User: The target is the DUF861 domain-containing protein from a Methylococcales bacterium.

Target sequence: MSKITIEHNPSEERLNELGVSSWEIWEKEISKFPIDFDETECAYVLDGEILVTPKGEEPVRIVAGDLVSFHAGLDSQWEVVKPLRKHYSYAFPNGI

Starting nanobody, numbered sequentially along the chain: EVQLVESGGGLVQAGGSLRLSCVASGISISKKNIAWYRQPPGNERDWVATIGSANLYYADSVKGRFTVSRDNAKNTLYLQMNSLEPEDTATYYCWDIHRNIWGQGTLVTVSS

Structure prediction before any mutation:
């Protein structure tokens, strides 16, 4: 099963129900780095663009307006291609 | 508050070895992704190595020479640097990827 799930442009009502505005903020300049996950991270991208490449798989493009789950067990390479700003939370262990 | 403090930098001859430490406080480093970066004089920060929850990652320029490890009991990340070259001269930083927190850096100077 995919270790990355994306919901494009969720409604404001859905974001409010999830409490996204209260989640922490993460920012990063243009860069490349590896990262794996022992816990599922849910994120809502406010600005920017990132390519996330799971090991042995094709890159996944993630942009502003995407609600994303990076599922536990993901081993990936991240490439921030436009300066990124996102909300993130670990409160959803099975993803959204 | 979460803090990362690097230490162990210094002057070393080419071919020598040095071990850097990154002591975390306010958070457990167990299973967290913590990276080592370096900034050569007059240059941008370059990624060096990352210890992840299950994986170890190294830049090609340091593979076989540098080893990253952690000691959970001391809440400390280590970077063992062997076969040092003048090009390894830089300020070395540790970075908590998930919380986006940087240490203050420790200077390593490798002389020929």
């Amino acid at each position: 099963m995919s270790k990355i799930t994306i919901e494009h442009n969720p409604s404001e009502e859905r974001l409010n129900e999830l409490g996204v505005s209260s989640w922490e903020i993460w920012e990063k300049e243009i860069s490349k780095f590896p990262i794996d996950f022992d816990e599922t991270e849910c994120a809502y991208v406010l600005d920017g663009e990132i390519l996330v490449t799971p090991k042995g798989e094709e890159p996944v493009r993630i942009v502003a307006g995407d609600l994303v789950s990076f599922h536990a067990g993901l081993d990936s390479q991240w490439e921030v291609v436009k300066p990124l700003r996102k909300h993130y939370s670990y409160a959803f262990p099975n993803g959204i | 508050e979460v803090q990362l403090v690097e230490s162990g930098g210094g002057l070393v001859q080419a071919g020598g070895s040095l071990r850097l430490s990154c002591v975390a406080s306010g958070i457990s480093i167990s299973k967290k992704n913590i990276a080592w970066y370096r900034q050569p004089p007059g240059n941008e920060r370059d990624w060096v190595a990352t210890i992840g929850s299950a994986n170890l990652y190294y830049a090609d320029s340091v593979k076989g020479r540098f080893t990253v490890s952690r000691d959970n009991a001391k809440n400390t990340l280590y970077l063992q640097m062997n076969s040092l070259e003048p090009e390894d001269t830089a300020t070395y930083y540790c970075w908590d990827i998930h919380r986006n927190i940087w240490g203050q850096g420790t200077l390593v100077t490798v002389s020929s």

All structures and binding effects here are computed, not measured.

What does G52->S do in the binder's CDR2?

Expert: This replacement is predicted to be advantageous. Glycine only grazes target D36, whereas serine rests against it and forms a hydrogen bond, plausibly because a small hydroxyl suits the carboxylate. Nearby contacts shift too: binder S53, N55 and Y57 gain hydrogen bonds to target D38, D75 and D36, respectively, while binder N33 and S53 lose some earlier contacts. The variant becomes the parent sequence.

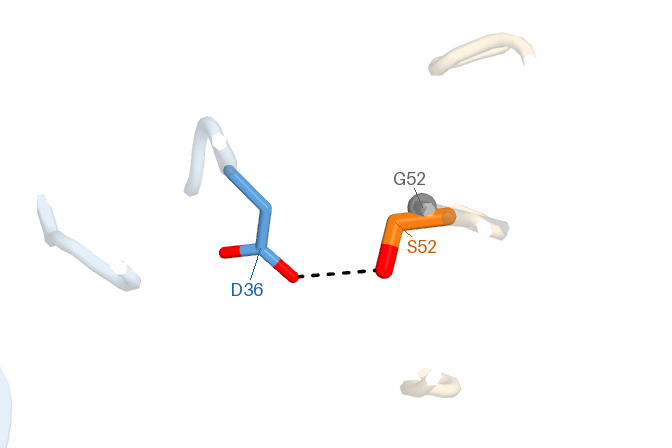
G52->S beside target D36, with the old residue in gray, the new side chain in orange and the target in blue. Each close-up shows one of several predicted models, with close polar atoms joined by dashes; the text counts only contacts that most of the models share.

User: What about Y57->H, also in CDR2?

Expert: Predicted affinity is lower, so Y57 stays. Tyrosine lies against target P34 and D36 and hydrogen-bonds to D36. Histidine keeps the P34 contact and the bond but loses the packing against D36, suggesting that its smaller ring covers this strand less well.

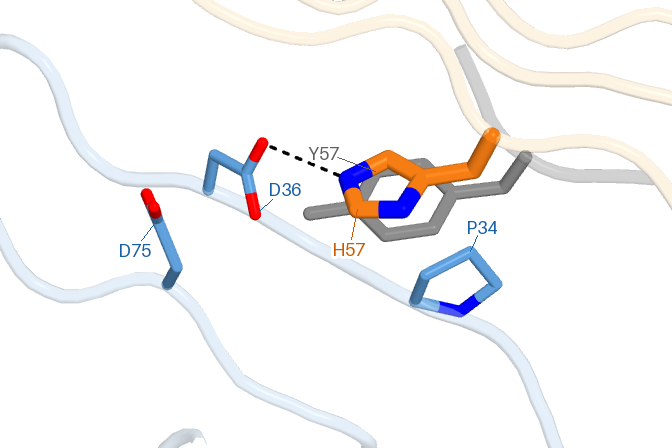
Y57->H with target P34, D36 and D75.

User: How does H98->R in CDR3 fare?

Expert: It is predicted to be severely damaging. H98 nestles against target I35 and F37 and hydrogen-bonds to target Y90 and the D36 backbone. With arginine, no reliable complex is predicted. A long, charged side chain may be unable to reproduce the compact ring's geometry.

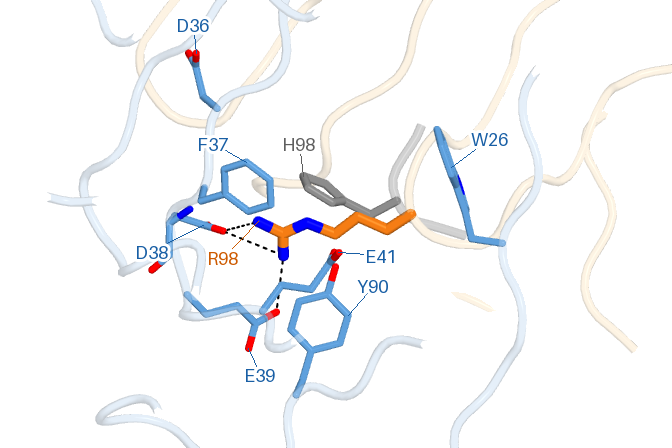
H98->R among target D36, F37, E41 and Y90.

User: And T50->V + I97->L, in CDR2 and CDR3?

Expert: This variant is a poorer predicted binder. Valine settles against target P34, which threonine hardly reaches, and leucine keeps isoleucine's contact with target I35 and its backbone hydrogen bond to target W26. Binder W47 and H98 gain contacts, but binder W95 leaves target F33 and binder N100 loses its bond to the target E27 backbone. Those losses may outweigh the gains, though neither replacement can be blamed alone.

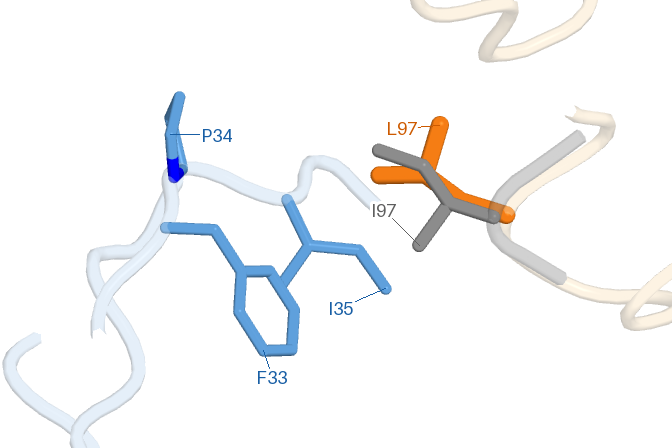
I97->L with target F33, P34 and I35.

User: What happens with Y57->N + H98->W?

Expert: The predicted effect is strongly negative. The variant cannot be placed on the target with confidence. Asparagine removes the ring that covers target P34, and tryptophan adds bulk beside target I35 and F37, so either or both could be responsible.

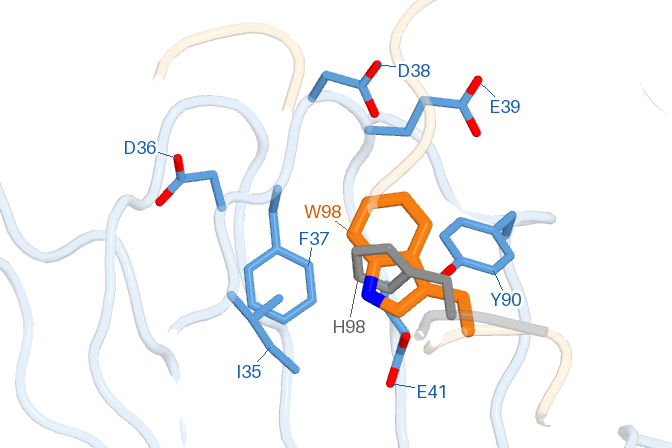
H98->W near target I35, D36, F37 and Y90.

User: What about S53->K + W95->Q, in CDR2 and CDR3?

Expert: Predicted affinity is higher, and both replacements enter the parent sequence. Lysine lies against target D38, where serine makes a hydrogen bond, and its positive charge may suit that acidic loop. Glutamine gives up tryptophan's contacts with target W26, K28 and F33 and makes no lasting ones itself. However, binder framework residue Y37 now hydrogen-bonds to target K28, and binder W47 meets target F33. Removing the bulky ring may let the framework approach, but the two replacements' contributions cannot be separated.

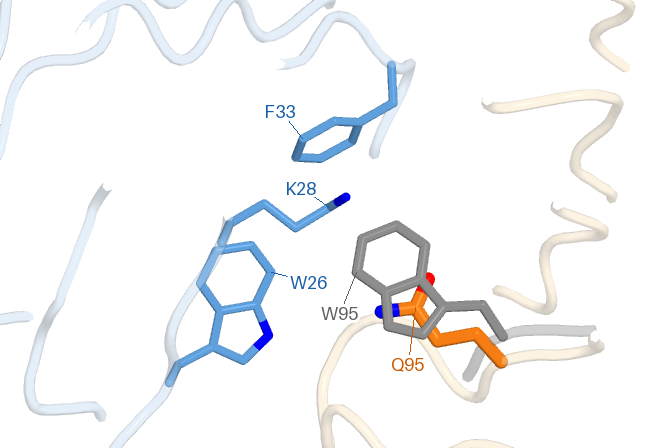
W95->Q with target W26, K28 and F33.

User: How does H98->N compare with that parent sequence?

Expert: It is a much poorer predicted binder. Asparagine keeps the contact with target I35 and the bond to the D36 backbone, but misses target F37 and Y90. Binder W47, K53 and N100 also lose contacts, and a new salt bridge from binder R99 to target E39 apparently does not compensate. The amide seems to do only part of histidine's job.

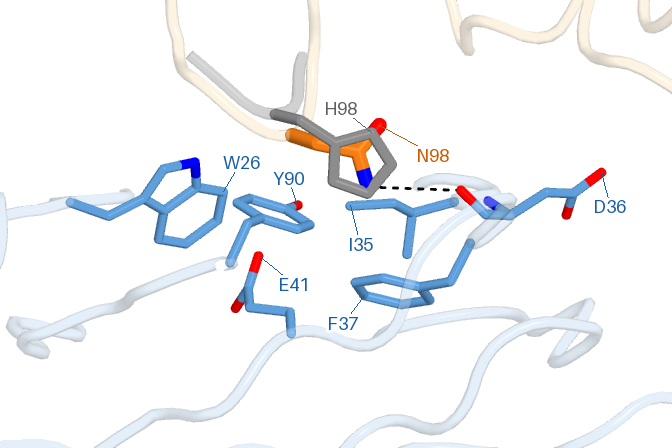
H98->N with target I35, D36, F37 and Y90.

User: What does I97->F do?

Expert: Predicted affinity is far lower. I97 touches target I35 while its backbone hydrogen-bonds to target W26, and phenylalanine leaves no dependable binding arrangement. The larger, rigid ring probably does not fit where the binder's backbone comes so close to the target.

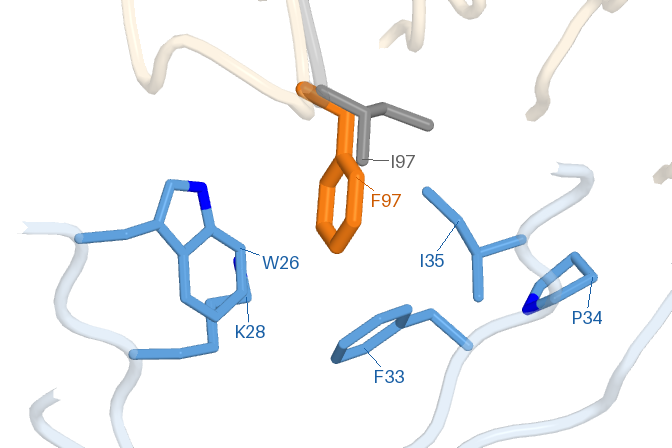
I97->F amid target W26, K28, F33, P34 and I35.

User: And H98->A?

Expert: This replacement is predicted to be highly damaging. No convincing complex emerges, and a methyl group could supply neither histidine's side-chain hydrogen bonding nor its ring surface against target I35 and F37. Avoiding bulk is apparently not enough at this position.

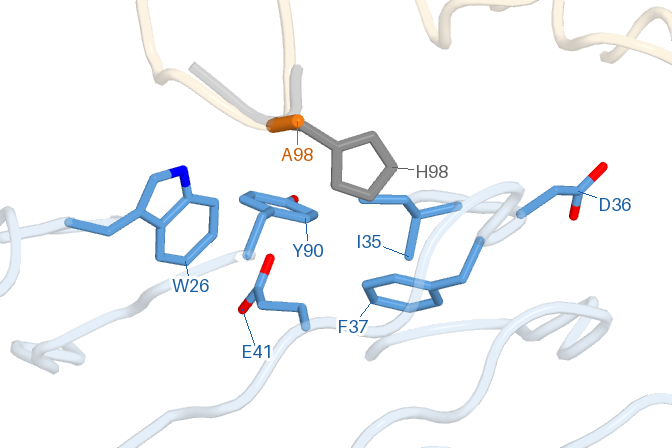
H98->A beside target I35, D36, F37 and Y90.

User: What comes of N33->H + Y57->E, in CDR1 and CDR2?

Expert: The pair has a strongly negative predicted effect. In the parent sequence, binder N33 and Y57 both touch and hydrogen-bond to target D36, with N33 bonding to its backbone. The variant's placement is uncertain. Glutamate may be repelled by target D36 and D75, and histidine may crowd the strand, but neither effect is isolated.

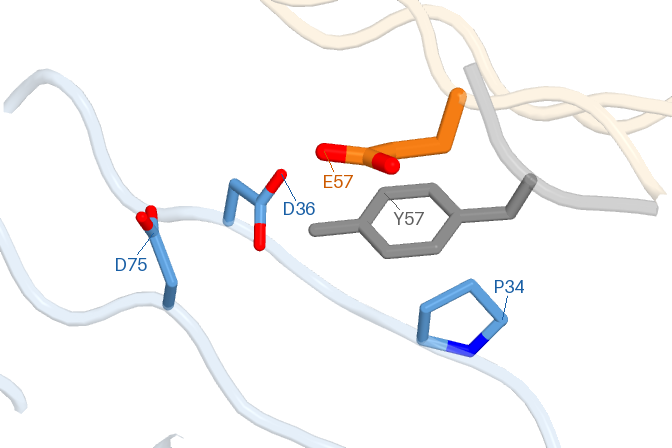
Y57->E with target P34, D36 and D75.

User: What about Y57->F?

Expert: Predicted affinity is much lower. Phenylalanine retains a ring that could cover target P34, yet no trustworthy complex is predicted. Since only the hydroxyl is removed, tyrosine's hydrogen bond to target D36 is likely important.

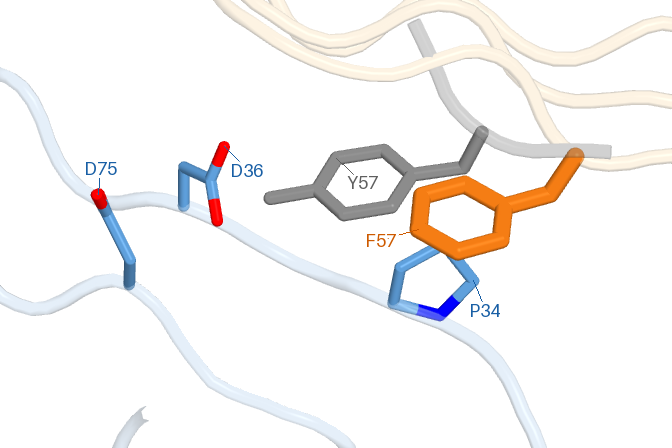
Y57->F near target P34, D36 and D75.

User: How does S52->Y turn out?

Expert: It gives a far poorer predicted binder. Serine fits closely against target D36 and bonds to it, whereas the tyrosine variant has no well-defined position on the target. Both residues carry a hydroxyl, but tyrosine's sits beyond a large ring and probably overshoots the carboxylate.

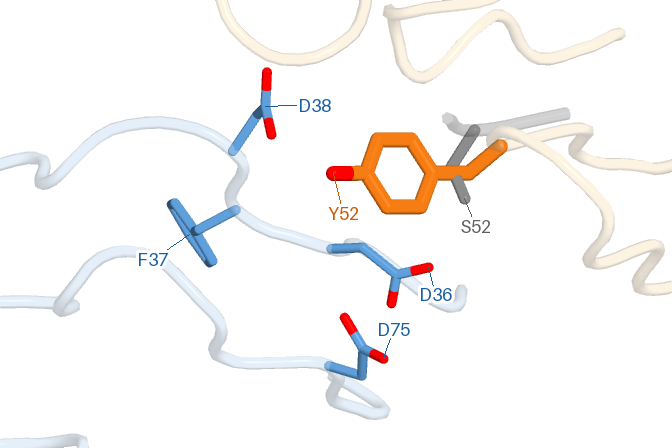
S52->Y with target D36, F37, D38 and D75.

User: And N55->K in CDR2?

Expert: The predicted effect is markedly negative. Binder N55 hydrogen-bonds to both target D36 and D75. Lysine forms a salt bridge with D75 but lets go of D36, and binder K53 no longer rests against target D38. Linking the aspartates with a short amide appears to be worth more than matching the charge of one.

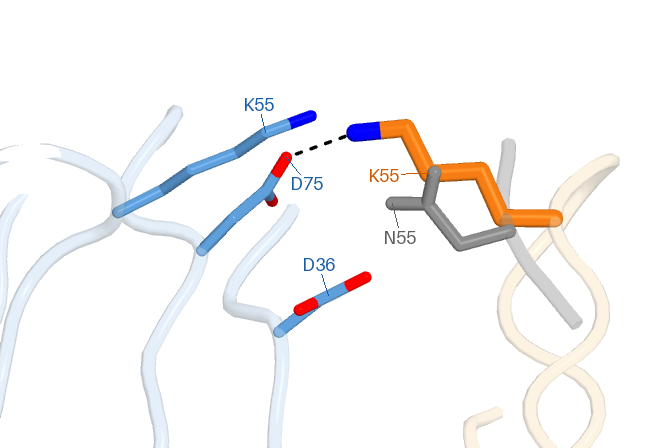
Binder N55->K with target D36, D75 and the target's own K55.

User: What does Y57->R do?

Expert: It is predicted to be very damaging. Arginine still touches target P34 and exchanges tyrosine's hydrogen bond and packing at target D36 for a salt bridge, so the contacts do not readily explain so large a drop. Taken with the histidine and phenylalanine variants, it suggests a need for both an aromatic ring and a well-placed hydrogen-bond donor.

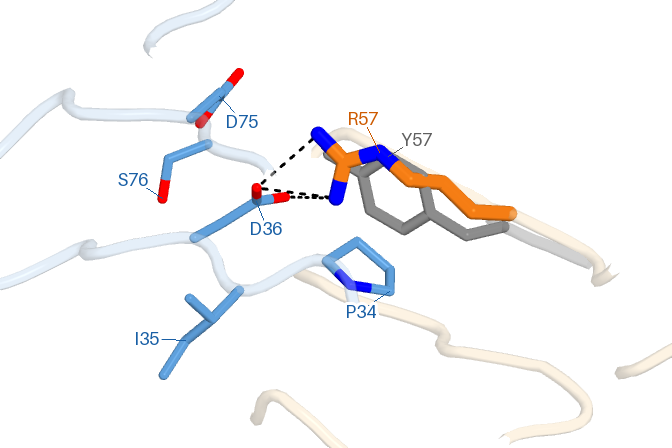
Y57->R among target P34, I35, D36, D75 and S76.

User: How about H98->Y?

Expert: Predicted affinity is far lower. Histidine's interactions with target I35, D36, F37 and Y90 give way to an uncertain placement. Tyrosine is also aromatic and can hydrogen-bond, so the site seems to depend on histidine's particular size and the positions of its ring nitrogens.

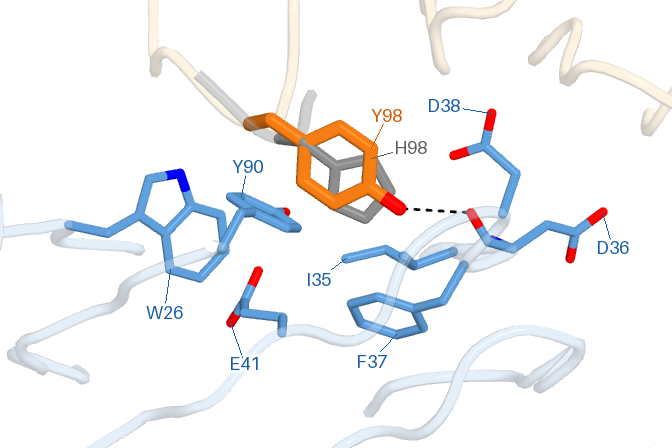
H98->Y with target I35, D36, F37 and Y90.

User: What happens with T50->I?

Expert: The predicted effect is positive, and I50 joins the parent sequence. Threonine only brushes target P34, while isoleucine sits against it, probably offering a better nonpolar match for the proline ring. Binder W47 gains a hydrogen bond to the target K32 backbone, although binder N33 loses its packing against target D36. Valine also reaches P34, which hints that leucine is the liability in T50->V + I97->L, but that variant has a different parent sequence and residue at 50.

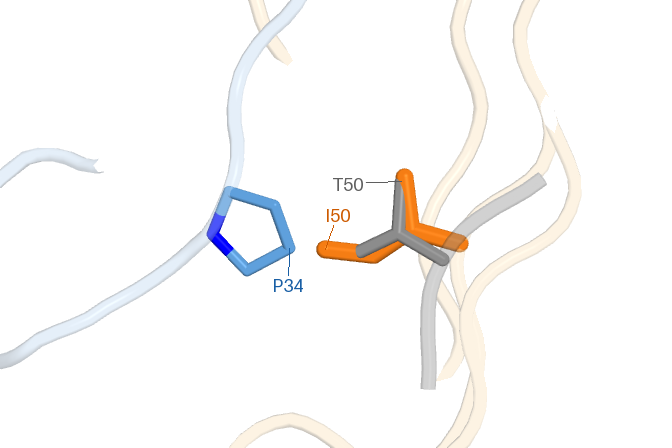
T50->I beside target P34.

User: And K53->A + H98->R?

Expert: This is a much poorer predicted binder. In the parent sequence, K53 lies against target D38 and bonds to it through its own backbone, while H98 engages target I35, D36, F37 and Y90. The variant yields no reliable complex. H98->R alone does the same in an earlier parent sequence, so it may be sufficient here, and the effect of alanine remains unknown.

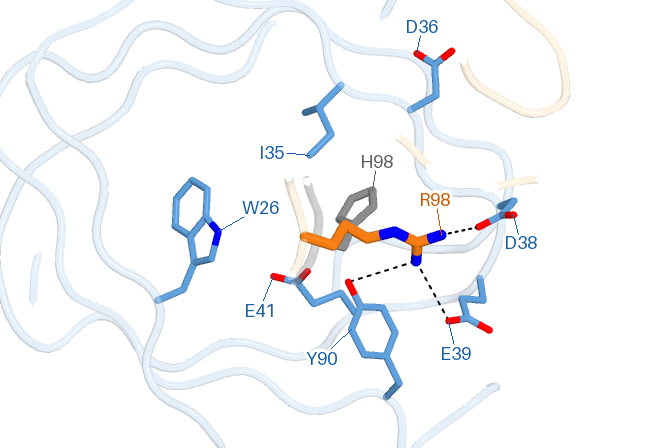
H98->R near target I35, D36, E41 and Y90.

User: What does the reversal S52->G do?

Expert: Predicted affinity is sharply lower. Glycine loses serine's hydrogen bond and close fit to target D36 and makes no persistent contact, while binder H98 stops leaning on target Y90. This supports a lasting role for the serine side chain after the neighboring replacements.

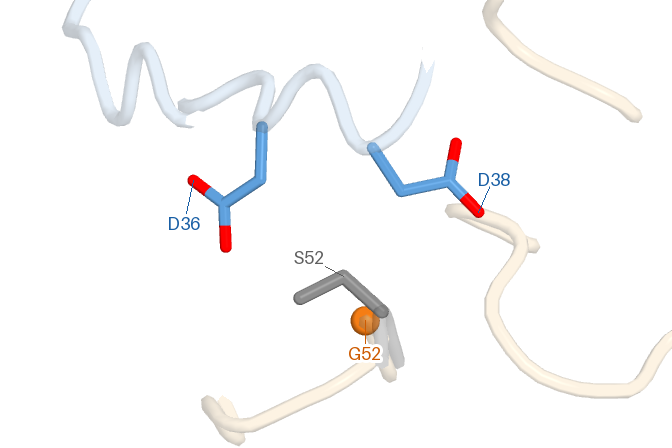
S52->G with target D36 and D38.

User: What about S52->I?

Expert: It is predicted to be severely damaging. The binder has no settled position on the target. Isoleucine lacks the hydroxyl that bonds to target D36 and probably pushes nonpolar bulk against the charged carboxylate, so S52 stays.

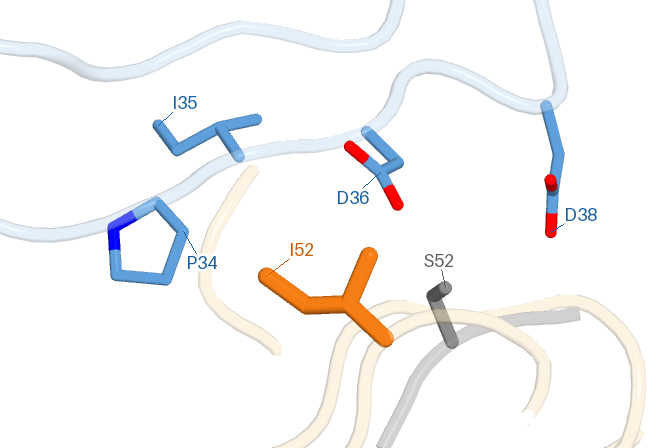
S52->I amid target P34, I35, D36 and D38.

User: Which design is best overall?

Expert: The variant carrying T50->I + G52->S + S53->K + W95->Q is a far better predicted binder than the starting nanobody, and its interface is modelled with confidence.

Final sequence: EVQLVESGGGLVQAGGSLRLSCVASGISISKKNIAWYRQPPGNERDWVAIISKANLYYADSVKGRFTVSRDNAKNTLYLQMNSLEPEDTATYYCQDIHRNIWGQGTLVTVSS

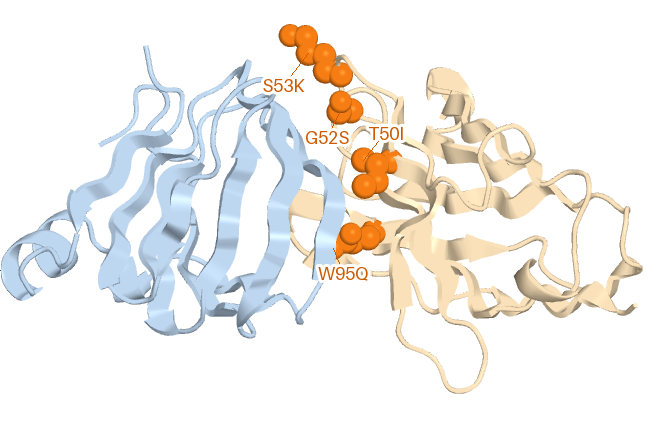
The whole final complex, with the target in pale blue, the binder in pale orange and side chains that differ from the start as orange spheres.

User: What does this target want from a binder?

Expert: The predictions favor precisely placed, neutral hydrogen-bonding groups around target D36. On the binder, that means a small serine at 52, an asparagine at 55 that also reaches target D75, and a tyrosine at 57 whose ring covers target P34. Binder N33 bonds to the D36 backbone. At 98, histidine is strongly favored over every alternative tried, fitting against target I35, F37 and Y90.

Beside this polar center, the predictions favor isoleucine at binder positions 50 and 97, against target P34 and I35. Binder Y37, W47 and N100 extend the interface over target W26 to K28 and K32 to P34, though none of them is varied. Binder K53, next to target D38, and Q95 are supported only as a pair.

The predictions argue against bulk or glycine at 52, phenylalanine at 97, removing the Y57 hydroxyl and replacing H98. They also discourage adding positive charge simply because the target surface is acidic: lysine at 55 and arginine at 57 each form a salt bridge, yet predicted affinity is much lower.